# Designing a nanobody against an Actinoplanes SseB domain

The target is the SseB protein N-terminal domain-containing protein from Actinoplanes.

Target sequence: MRWMYAVDPAYEGVEDIPPYAIAGAYPVAADGTPAEELIPNPDYRPSPRALGWPAPANDLEAAVQNAATGHGDDATVRAALLAGTVFVDPAAPIDTPDLHAWTSDRYLPSPGPSHDWRRLPVTALTGTLGTRTLVLNPGTDLEARLPAAALDPR

Starting nanobody, numbered sequentially along its chain: DVQLVESGGGSVQAGGSLRLSCAASGRTSYILDLAWFRQAPGKEREFVVAIPKVGGAPSYADSVKGRFTISVDNAKDTVYLQMNSLKPEDTAVYYCAATKRTDVTPDDYDYWGLGTQVTVSS

Folding the sequences together gives this model.
């Protein structure tokens, strides 16, 4: 018996493909013709690319996309966060439980007035963050919530 | 990077049963297919059964269909072959095989065990 796996487009050319990146299988006839109908993998996790999400603007955005779809983890997001920059609203209240930040221009509130969005290294936020939750891209399909401990380099 | 170790072989009278085990170790999280093959002396290696970890039911060779059953315990990374109604022609060394390839053919398994002998007497 032969079959051919339908691999998630984000994993084309990848040598070690995890089973959750396999969308399904086509049985292959003796003459090499794949069956028309895919036998789906119930444990398949579509990647951001397979979901048609926009290409990430930077490494942090890529890490958040991957974590949101089960193709990455919190450690990767934390590493990308500590190495990256975010946009913040310098006029935002400081007495709220959440600190809002945005991973790229794409996610800035529209048409949040052409206010002076500040682009800062995430390491510059640690004092401002305190014990609050960092919320990336609030209200969007790429929202991520990270506790202040995520920025603690312990 | 993947090691496969078979066990459970032995001698049995025709009509009897045996259960083979194959323990996998190493980088097993990328294995997509598990299979059993067998080879009798002087013959080419023969496909017995394969089970995909994703998307499908087991596929049996016609000669064993209805008599052999493959199962997988993913928590233990172990594959089993329950062999019932054994015949003398089932006598062979049985090999466990595994692959991480996405275009699986019977000849393209990446990892092989050393085999376990099954002998079925008349």
């Amino acid at each position: 018996m032969r079959w051919m796996y339908a691999v998630d487009p984000a994993y084309e050319g990848v040598e070690d493909i995890p089973p959750y990146a396999i969308a399904g299988a086509y049985p292959v006839a003796a003459d090499g013709t794949p069956a028309e109908e895919l036998i789906p993998n119930p444990d398949y996790r579509p990647s951001p690319r397979a979901l048609g999400w926009p290409a990430p603007a930077n490494d942090l955005e890529a890490a958040v996309q991957n974590a949101a779809t089960g193709h990455g983890d919190d450690a990767t997001v934390r590493a990308a966060l500590l190495a990256g920059t975010v946009f913040v609203d310098p006029a935002a209240p400081i007495d709220t439980p959440d600190l809002h930040a945005w991973t790229s221009d794409r996610y800035l509130p529209s048409p949040g007035p052409s206010h002076d969005w500040r682009r800062l290294p995430v390491t510059a936020l640690t004092g401002t963050l305190g014990t609050r939750t960092l919320v990336l891209n609030p209200g969007t399909d790429l929202e991520a919530r990270l506790p202040a401990a995520a920025l603690d380099p312990r | 990077d993947v090691q496969l170790v078979e066990s459970g072989g032995g001698s049995v009278q025709a009509g009897g049963s045996l259960r083979l085990s194959c323990a996998a170790s190493g980088r097993t999280s990328y294995i997509l297919d598990l299979a059993w093959f067998r080879q009798a002396p002087g013959k080419e290696r023969e496909f017995v059964v394969a089970i995909p970890k994703v998307g499908g039911a087991p596929s049996y060779a016609d000669s064993v269909k209805g008599r052999f059953t493959i199962s997988v315990d993913n928590a233990k990374d172990t594959v089993y072959l329950q062999m019932n109604s054994l015949k003398p022609e089932d006598t062979a060394v049985y090999y466990c095989a595994a692959t991480k390839r996405t275009d699986v053919t019977p000849d393209d398994y990446d990892y092989w065990g050393l085999g376990t002998q099954v002998t079925v007497s008349s």

All structures and binding outcomes here are computed predictions, not measurements.

1. What happens when the binder takes I31T and D33L together in CDR1? Predicted binding is unchanged. I31 only grazes the target's P19, and threonine makes no lasting contact. L33 rests against the target's W3, which the aspartate merely brushes, and the binder's K100 and D103 form salt bridges with the target's E15 and R2. These additions bring no net benefit, so the starting sequence remains the working design.

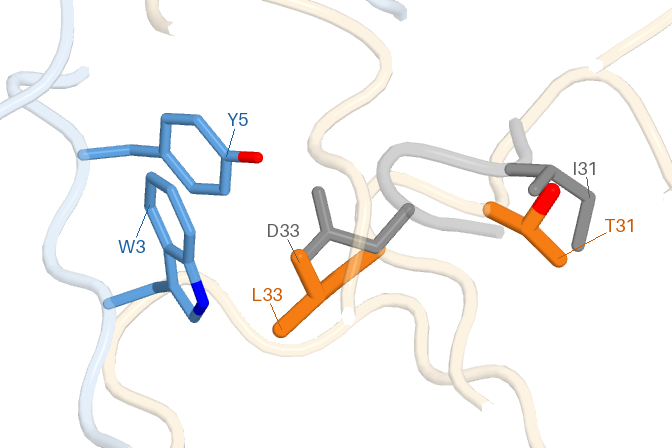
D33L and I31T beside the target's W3 and Y5, with old side chains gray, new ones orange and target residues blue. These views use one predicted model apiece and draw its polar contacts as dashes; the text goes by what most predictions agree on, which may be fewer bonds.

2. How does the binder respond to P52G with V54Y in CDR2? The calculation finds little difference. P52 lies against the target's W3, which glycine scarcely reaches. V54 nestles among the target's Y5, P19, I22 and N41, whereas tyrosine keeps only I22 and N41. The binder's Y30 picks up the target's P19 as L32 lets go of it, so some losses may be offset. Neither swap is kept.

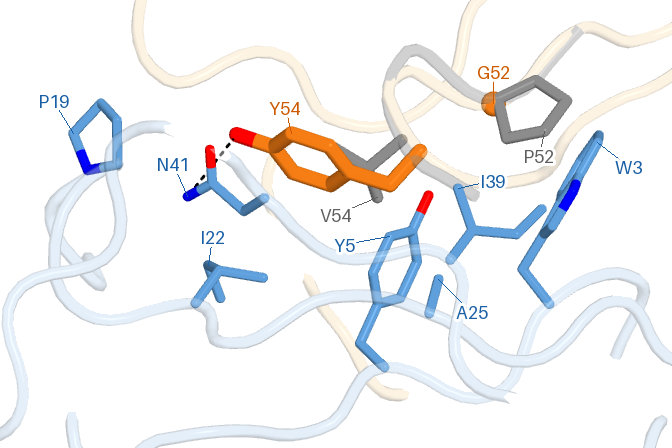
V54Y and P52G near the target's W3, Y5, I22 and N41, with the old binder overlaid on the new pose.

3. What about L32V, P52I, G55F and T102S, spread over all three loops? The calculation strongly disfavors this variant and cannot place it reliably on the target. In the working design, L32 sits against the target's Y5, P19 and I22, while T102 touches Y5 and V7. Both also hydrogen-bond to Y5. Trimming these side chains while adding bulk in CDR2 may spoil the fit, but no single swap can be blamed.

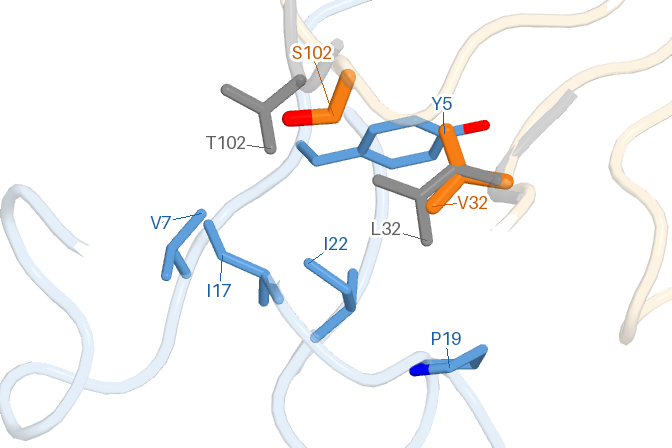
T102S and L32V on the earlier design's pose, near the target's Y5, V7, P19 and I22.

4. Suppose A50M and P52A in CDR2 are combined with D103G and T105S in CDR3? The predicted loss is large, and no dependable pose emerges. Of the original residues, only P52 has a firm contact, with the target's W3, so the contacts explain little. Crowding by methionine or a loop loosened by glycine could contribute.

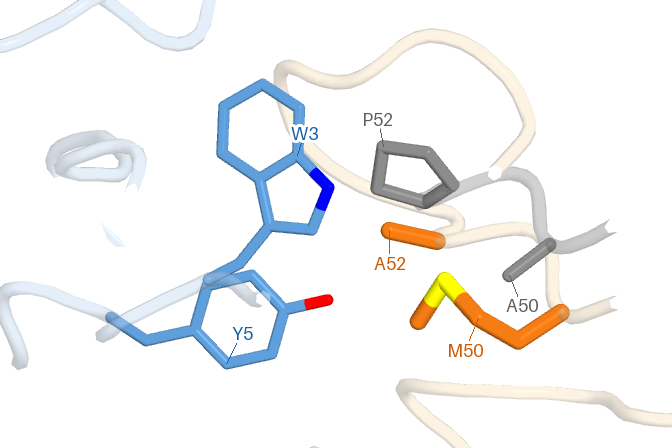
P52A and A50M near the target's W3 and Y5.

5. What does L32G do on its own? Predicted binding is sharply reduced, and the model no longer settles on a complex. Glycine removes the hydrophobic side chain that meets the target's Y5, P19 and I22, and it makes CDR1 more flexible. Since nothing else changes, this result points directly to the importance of L32.

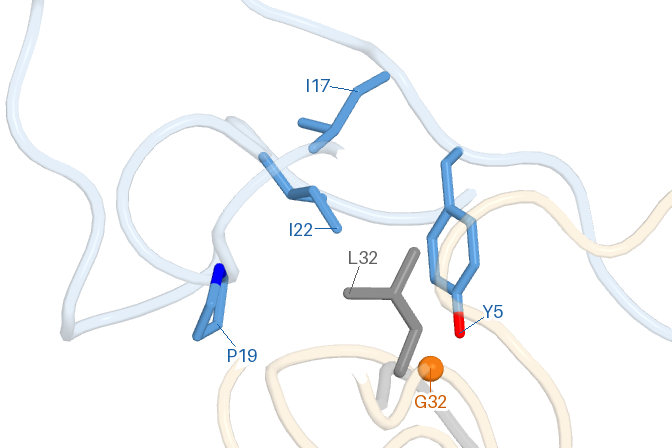
L32G beside the target's Y5, I17, P19 and I22.

6. And L32T, paired with D103M? By the model, this variant is less likely to bind, and its placement is uncertain. Threonine is shorter and more polar than leucine, so it probably covers the target's Y5, P19 and I22 poorly. D103 makes only glancing contact with the target's W3, though its replacement may also affect the result.

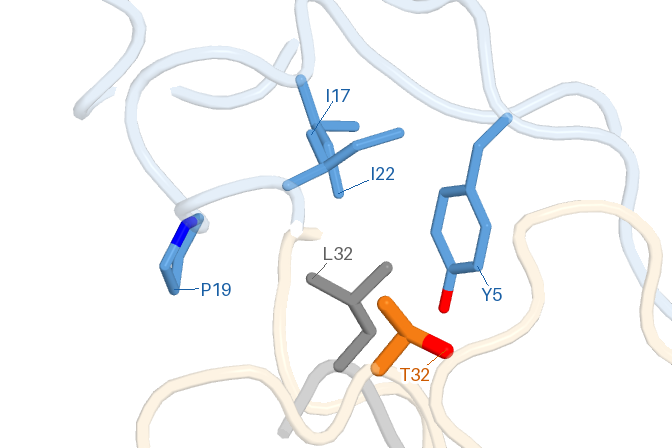
L32T beside the target's Y5, I17, P19 and I22.

7. What follows from S29G in CDR1 and Y109F in CDR3? Predicted binding is improved. Position 29 stays at the fringe, with glycine skimming the target's P18 and P19. Y109 has no persistent contact, but F109 meets the target's M1. Removing the hydroxyl may suit the ring to that nonpolar side chain, although the two swaps are not tested apart. Both enter the working design.

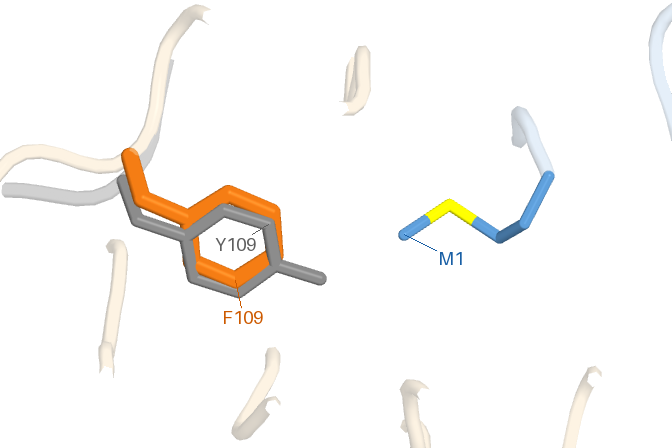
Y109F beside the target's M1.

8. How does Y30K fare in CDR1, next to the target's acidic D16? It is disfavored by the calculation. The tyrosine lies across the target's D16, I17 and P18. Lysine stays with D16 and hydrogen-bonds to its backbone, but leaves I17 and P18. The binder's R27 and K100 also lose their salt bridges to D16. A nearby opposite charge apparently does not make up for the surface left uncovered.

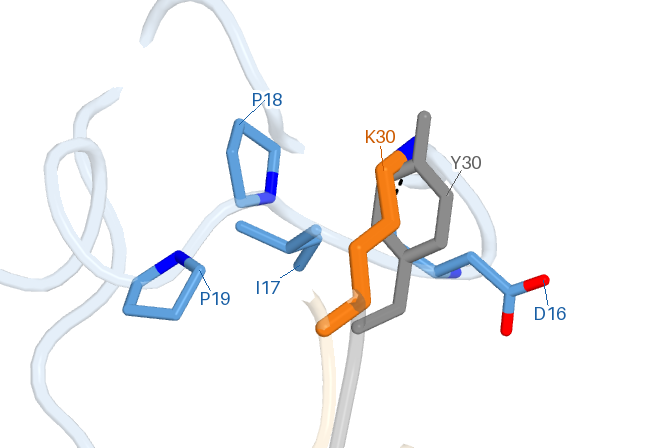
Y30K near the target's D16, I17, P18 and P19.

9. What if the binder's glycine at 29 becomes leucine, G29L? Predicted binding holds level. Glycine only skirts the target's P18 and P19, and leucine finds no regular partner, so its hydrophobic bulk seems to go unused. A backbone hydrogen bond appears between the binder's P106 and the target's R2, without a net gain. G29 stays.

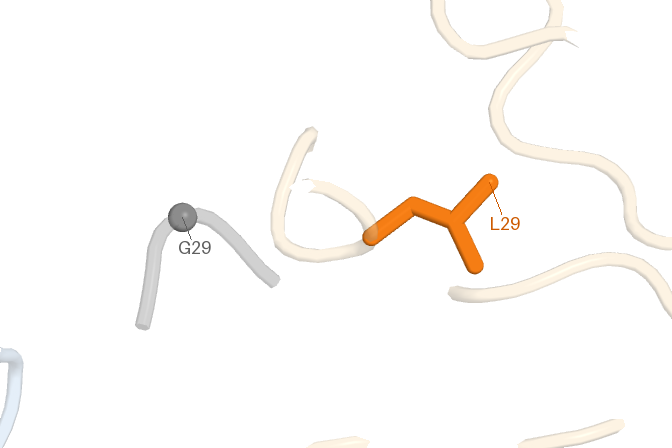
G29L, with the old binder overlaid on the new pose and no target residue close enough to draw.

10. What comes of two amides in CDR1, R27Q and L32N? The variant is far less likely to bind, by the model, and has no trustworthy pose. Glutamine lacks the charge behind R27's salt bridge to the target's D16. Asparagine puts a polar group where leucine meets the target's Y5, P19 and I22. The latter fits the earlier results at 32, but the effects cannot be separated.

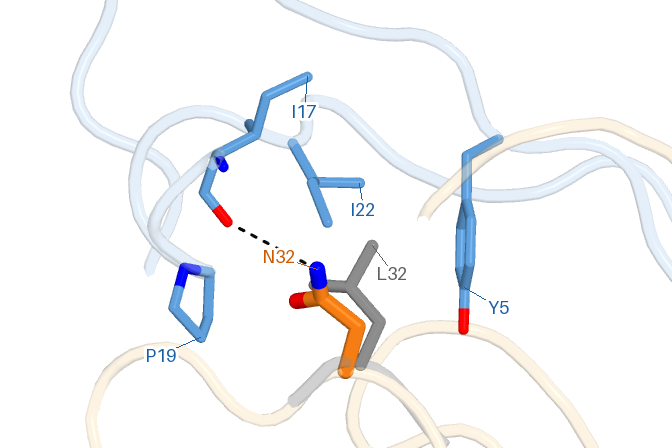
L32N beside the target's Y5, I17, P19 and I22.

11. What does an aromatic ring do in CDR2, with P52F? The calculation is indifferent. Phenylalanine leans on the target's W3, as proline does. Nearby, the binder's V54 trades the target's P19 for G24, and S59 parts from the target's M1. There seems to be room for a ring but no reward for it, and the swap is left out.

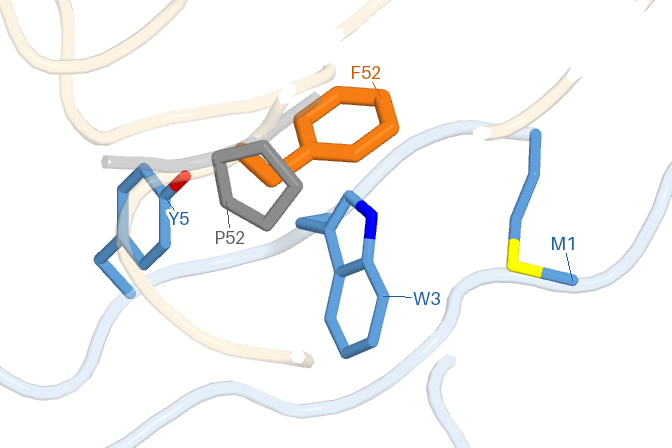
P52F near the target's M1, W3 and Y5.

12. How is T102K received in CDR3? There is neither a predicted gain nor a loss. Threonine touches the target's Y5 and V7, while the longer lysine keeps V7 and exchanges Y5 for I17. Its hydrocarbon stem may supply comparable nonpolar contact. The binder's R27 loses its salt bridge to the target's D16, suggesting that this link is dispensable. T102 remains.

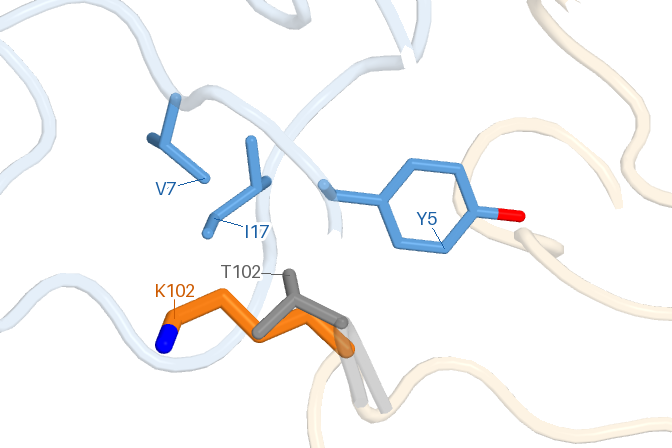
T102K near the target's Y5, V7 and I17.

13. Where do Y30H and P52Y lead together? They bring a large predicted loss, with no reliable docking. Histidine offers a smaller, more polar ring to the target's D16, I17 and P18. Tyrosine adds bulk beside the target's W3. The tolerance of phenylalanine at 52 casts some suspicion on H30, but tyrosine's extra hydroxyl, or the pairing itself, could be responsible.

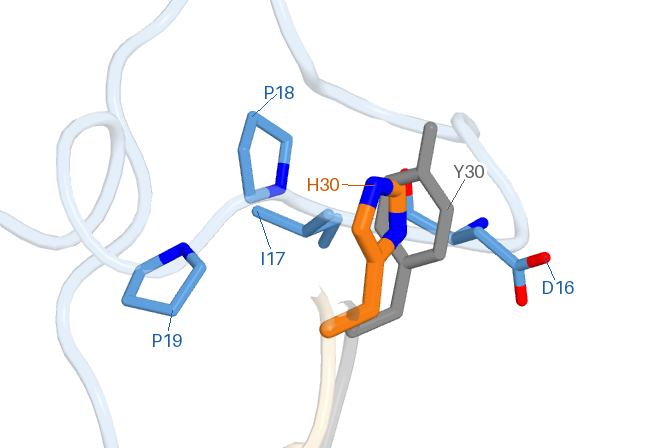
Y30H near the target's D16, I17, P18 and P19.

14. What about Y30M alone? Predicted binding is essentially unchanged. Methionine covers the target's D16, I17 and P18, just as tyrosine does. The binder's R27 and K100 lose their salt bridges to D16, as they do with Y30K. That comparison suggests lysine's drawback lies in abandoning I17 and P18, and that a ring is optional here. The working design keeps Y30.

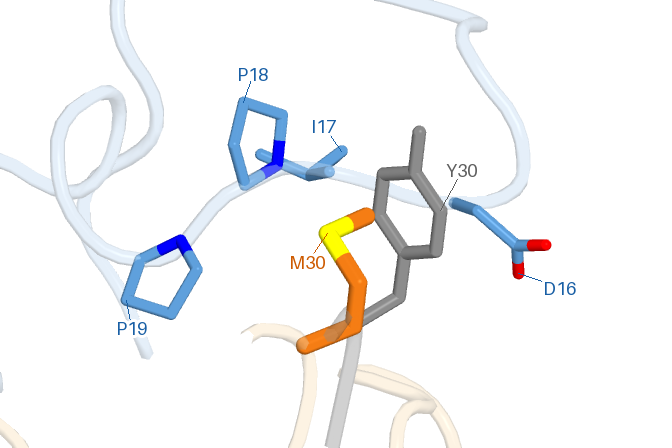
Y30M near the target's D16, I17, P18 and P19.

15. How does a small polar residue do in CDR2, with P52S? It is favored by the calculation. Serine preserves proline's contact with the target's W3, and it also touches and hydrogen-bonds to Y5. The binder's F47 and P106 engage the target's R2, while some contacts drop away, including R27's salt bridge. The bond to Y5 plausibly explains why serine gains where phenylalanine does not. S52 joins the working design.

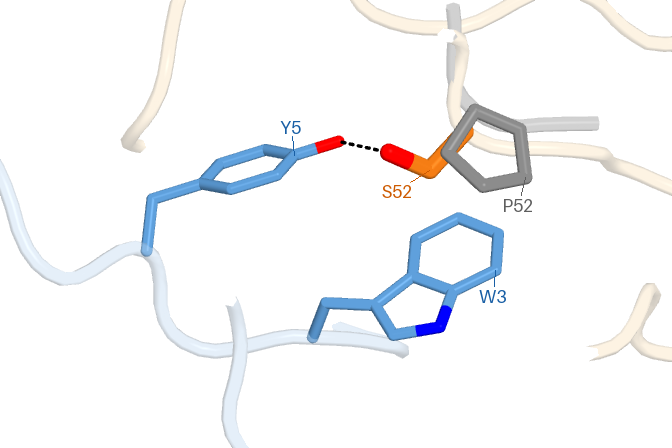
P52S beside the target's W3 and Y5.

16. What is the effect of G55T, A57K and S59Y in CDR2, along with T105S in CDR3? The result is a predicted gain. The original small CDR2 residues hardly reach the target. Now T55 and K57 both rest on the target's I39, and Y59 lies against its R2 and W3. The binder's D33 gains a hydrogen bond to W3, while position 105 stays out of contact. A broader CDR2 footprint is the likely reason, though no swap can be credited alone. All four are carried forward.

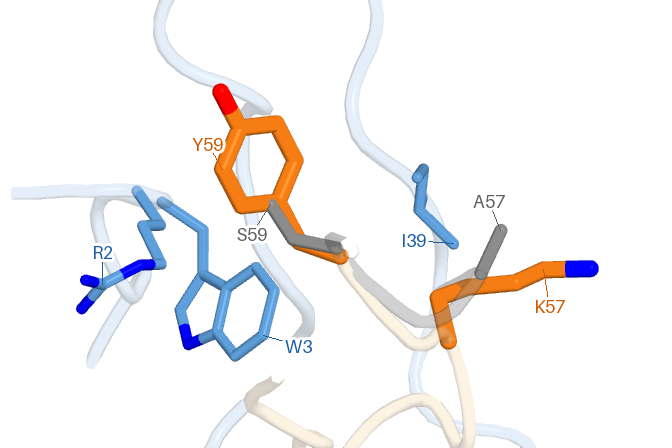
S59Y and A57K near the target's R2, W3 and I39.

17. What happens when the binder's serine at 52 gives way to isoleucine, S52I? Predicted binding is reduced. Isoleucine touches the target's W3, Y5 and A25, but cannot supply serine's hydrogen bond to Y5. The binder's V54 also loses the target's I22, and Y59 loses W3, while new CDR3 contacts fail to compensate. The missing hydroxyl and shifted neighbors probably outweigh the added hydrophobic contact, and S52 stays.

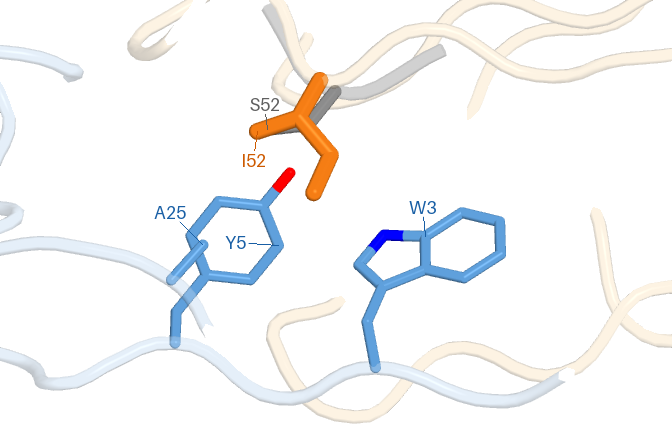
S52I beside the target's W3, Y5 and A25.

18. And T102V, which replaces a hydroxyl in CDR3 with a methyl? By the model, the variant is about as likely to bind. Valine has nearly the shape of threonine, keeps the contact with the target's Y5 and adds V7. As with lysine, the result suggests that the hydroxyl is not essential. The working design retains T102.

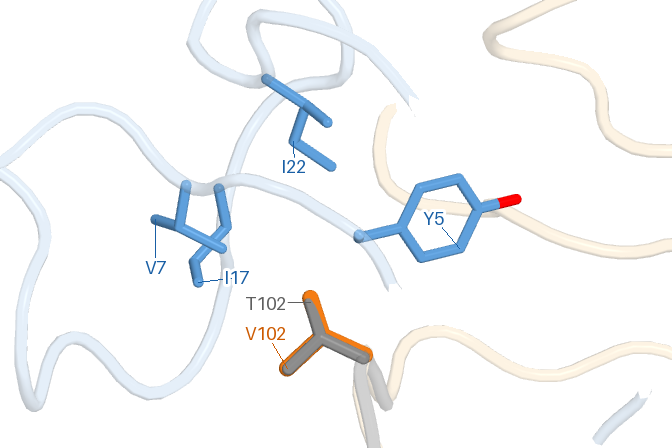
T102V near the target's Y5, V7, I17 and I22.

The best design overall is variant 16, which carries S29G, P52S, G55T, A57K, S59Y, T105S and Y109F. Its predicted binding is greatly improved over the start, although the modelled interface is only moderately confident.

Final sequence: DVQLVESGGGSVQAGGSLRLSCAASGRTGYILDLAWFRQAPGKEREFVVAISKVTGKPYYADSVKGRFTISVDNAKDTVYLQMNSLKPEDTAVYYCAATKRTDVSPDDFDYWGLGTQVTVSS

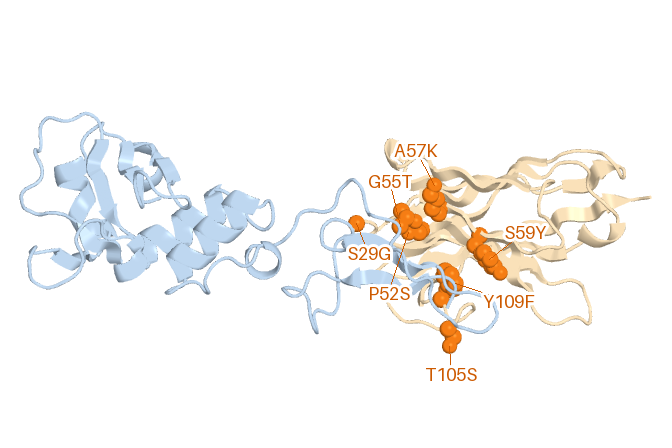
The whole final complex, with the target pale blue, the binder pale orange and side chains that differ from the start as orange spheres.

So what does this target want? The predictions favor a binder that covers the target's W3 and Y5 and the neighboring nonpolar surface of I17, P18, P19 and I22. Leucine at binder position 32 appears central, since every variant replacing it is disfavored. Position 30 does best with a side chain that spans the target's D16 to P18, either tyrosine or methionine. At 52, serine is preferred, probably for its hydrogen bond to Y5, beside the binder's D33, which in the final model bonds to both W3 and Y5.

Around that core, the calculation favors T55, K57 and Y59 as a group, reaching the target's I39, R2 and W3, and G29 with F109 as a pair. The binder's V54 adds contact with the target's Y5, I22 and N41. Salt bridges from the binder's R27 and K100 to the target's D16, and from D107 to R2, appear in the final model, but those to D16 can disappear without a predicted cost. Positions 29 and 102 tolerate quite different side chains. The predictions argue against a smaller or polar residue at 32, lysine at 30, and trading the serine at 52 for hydrophobic bulk.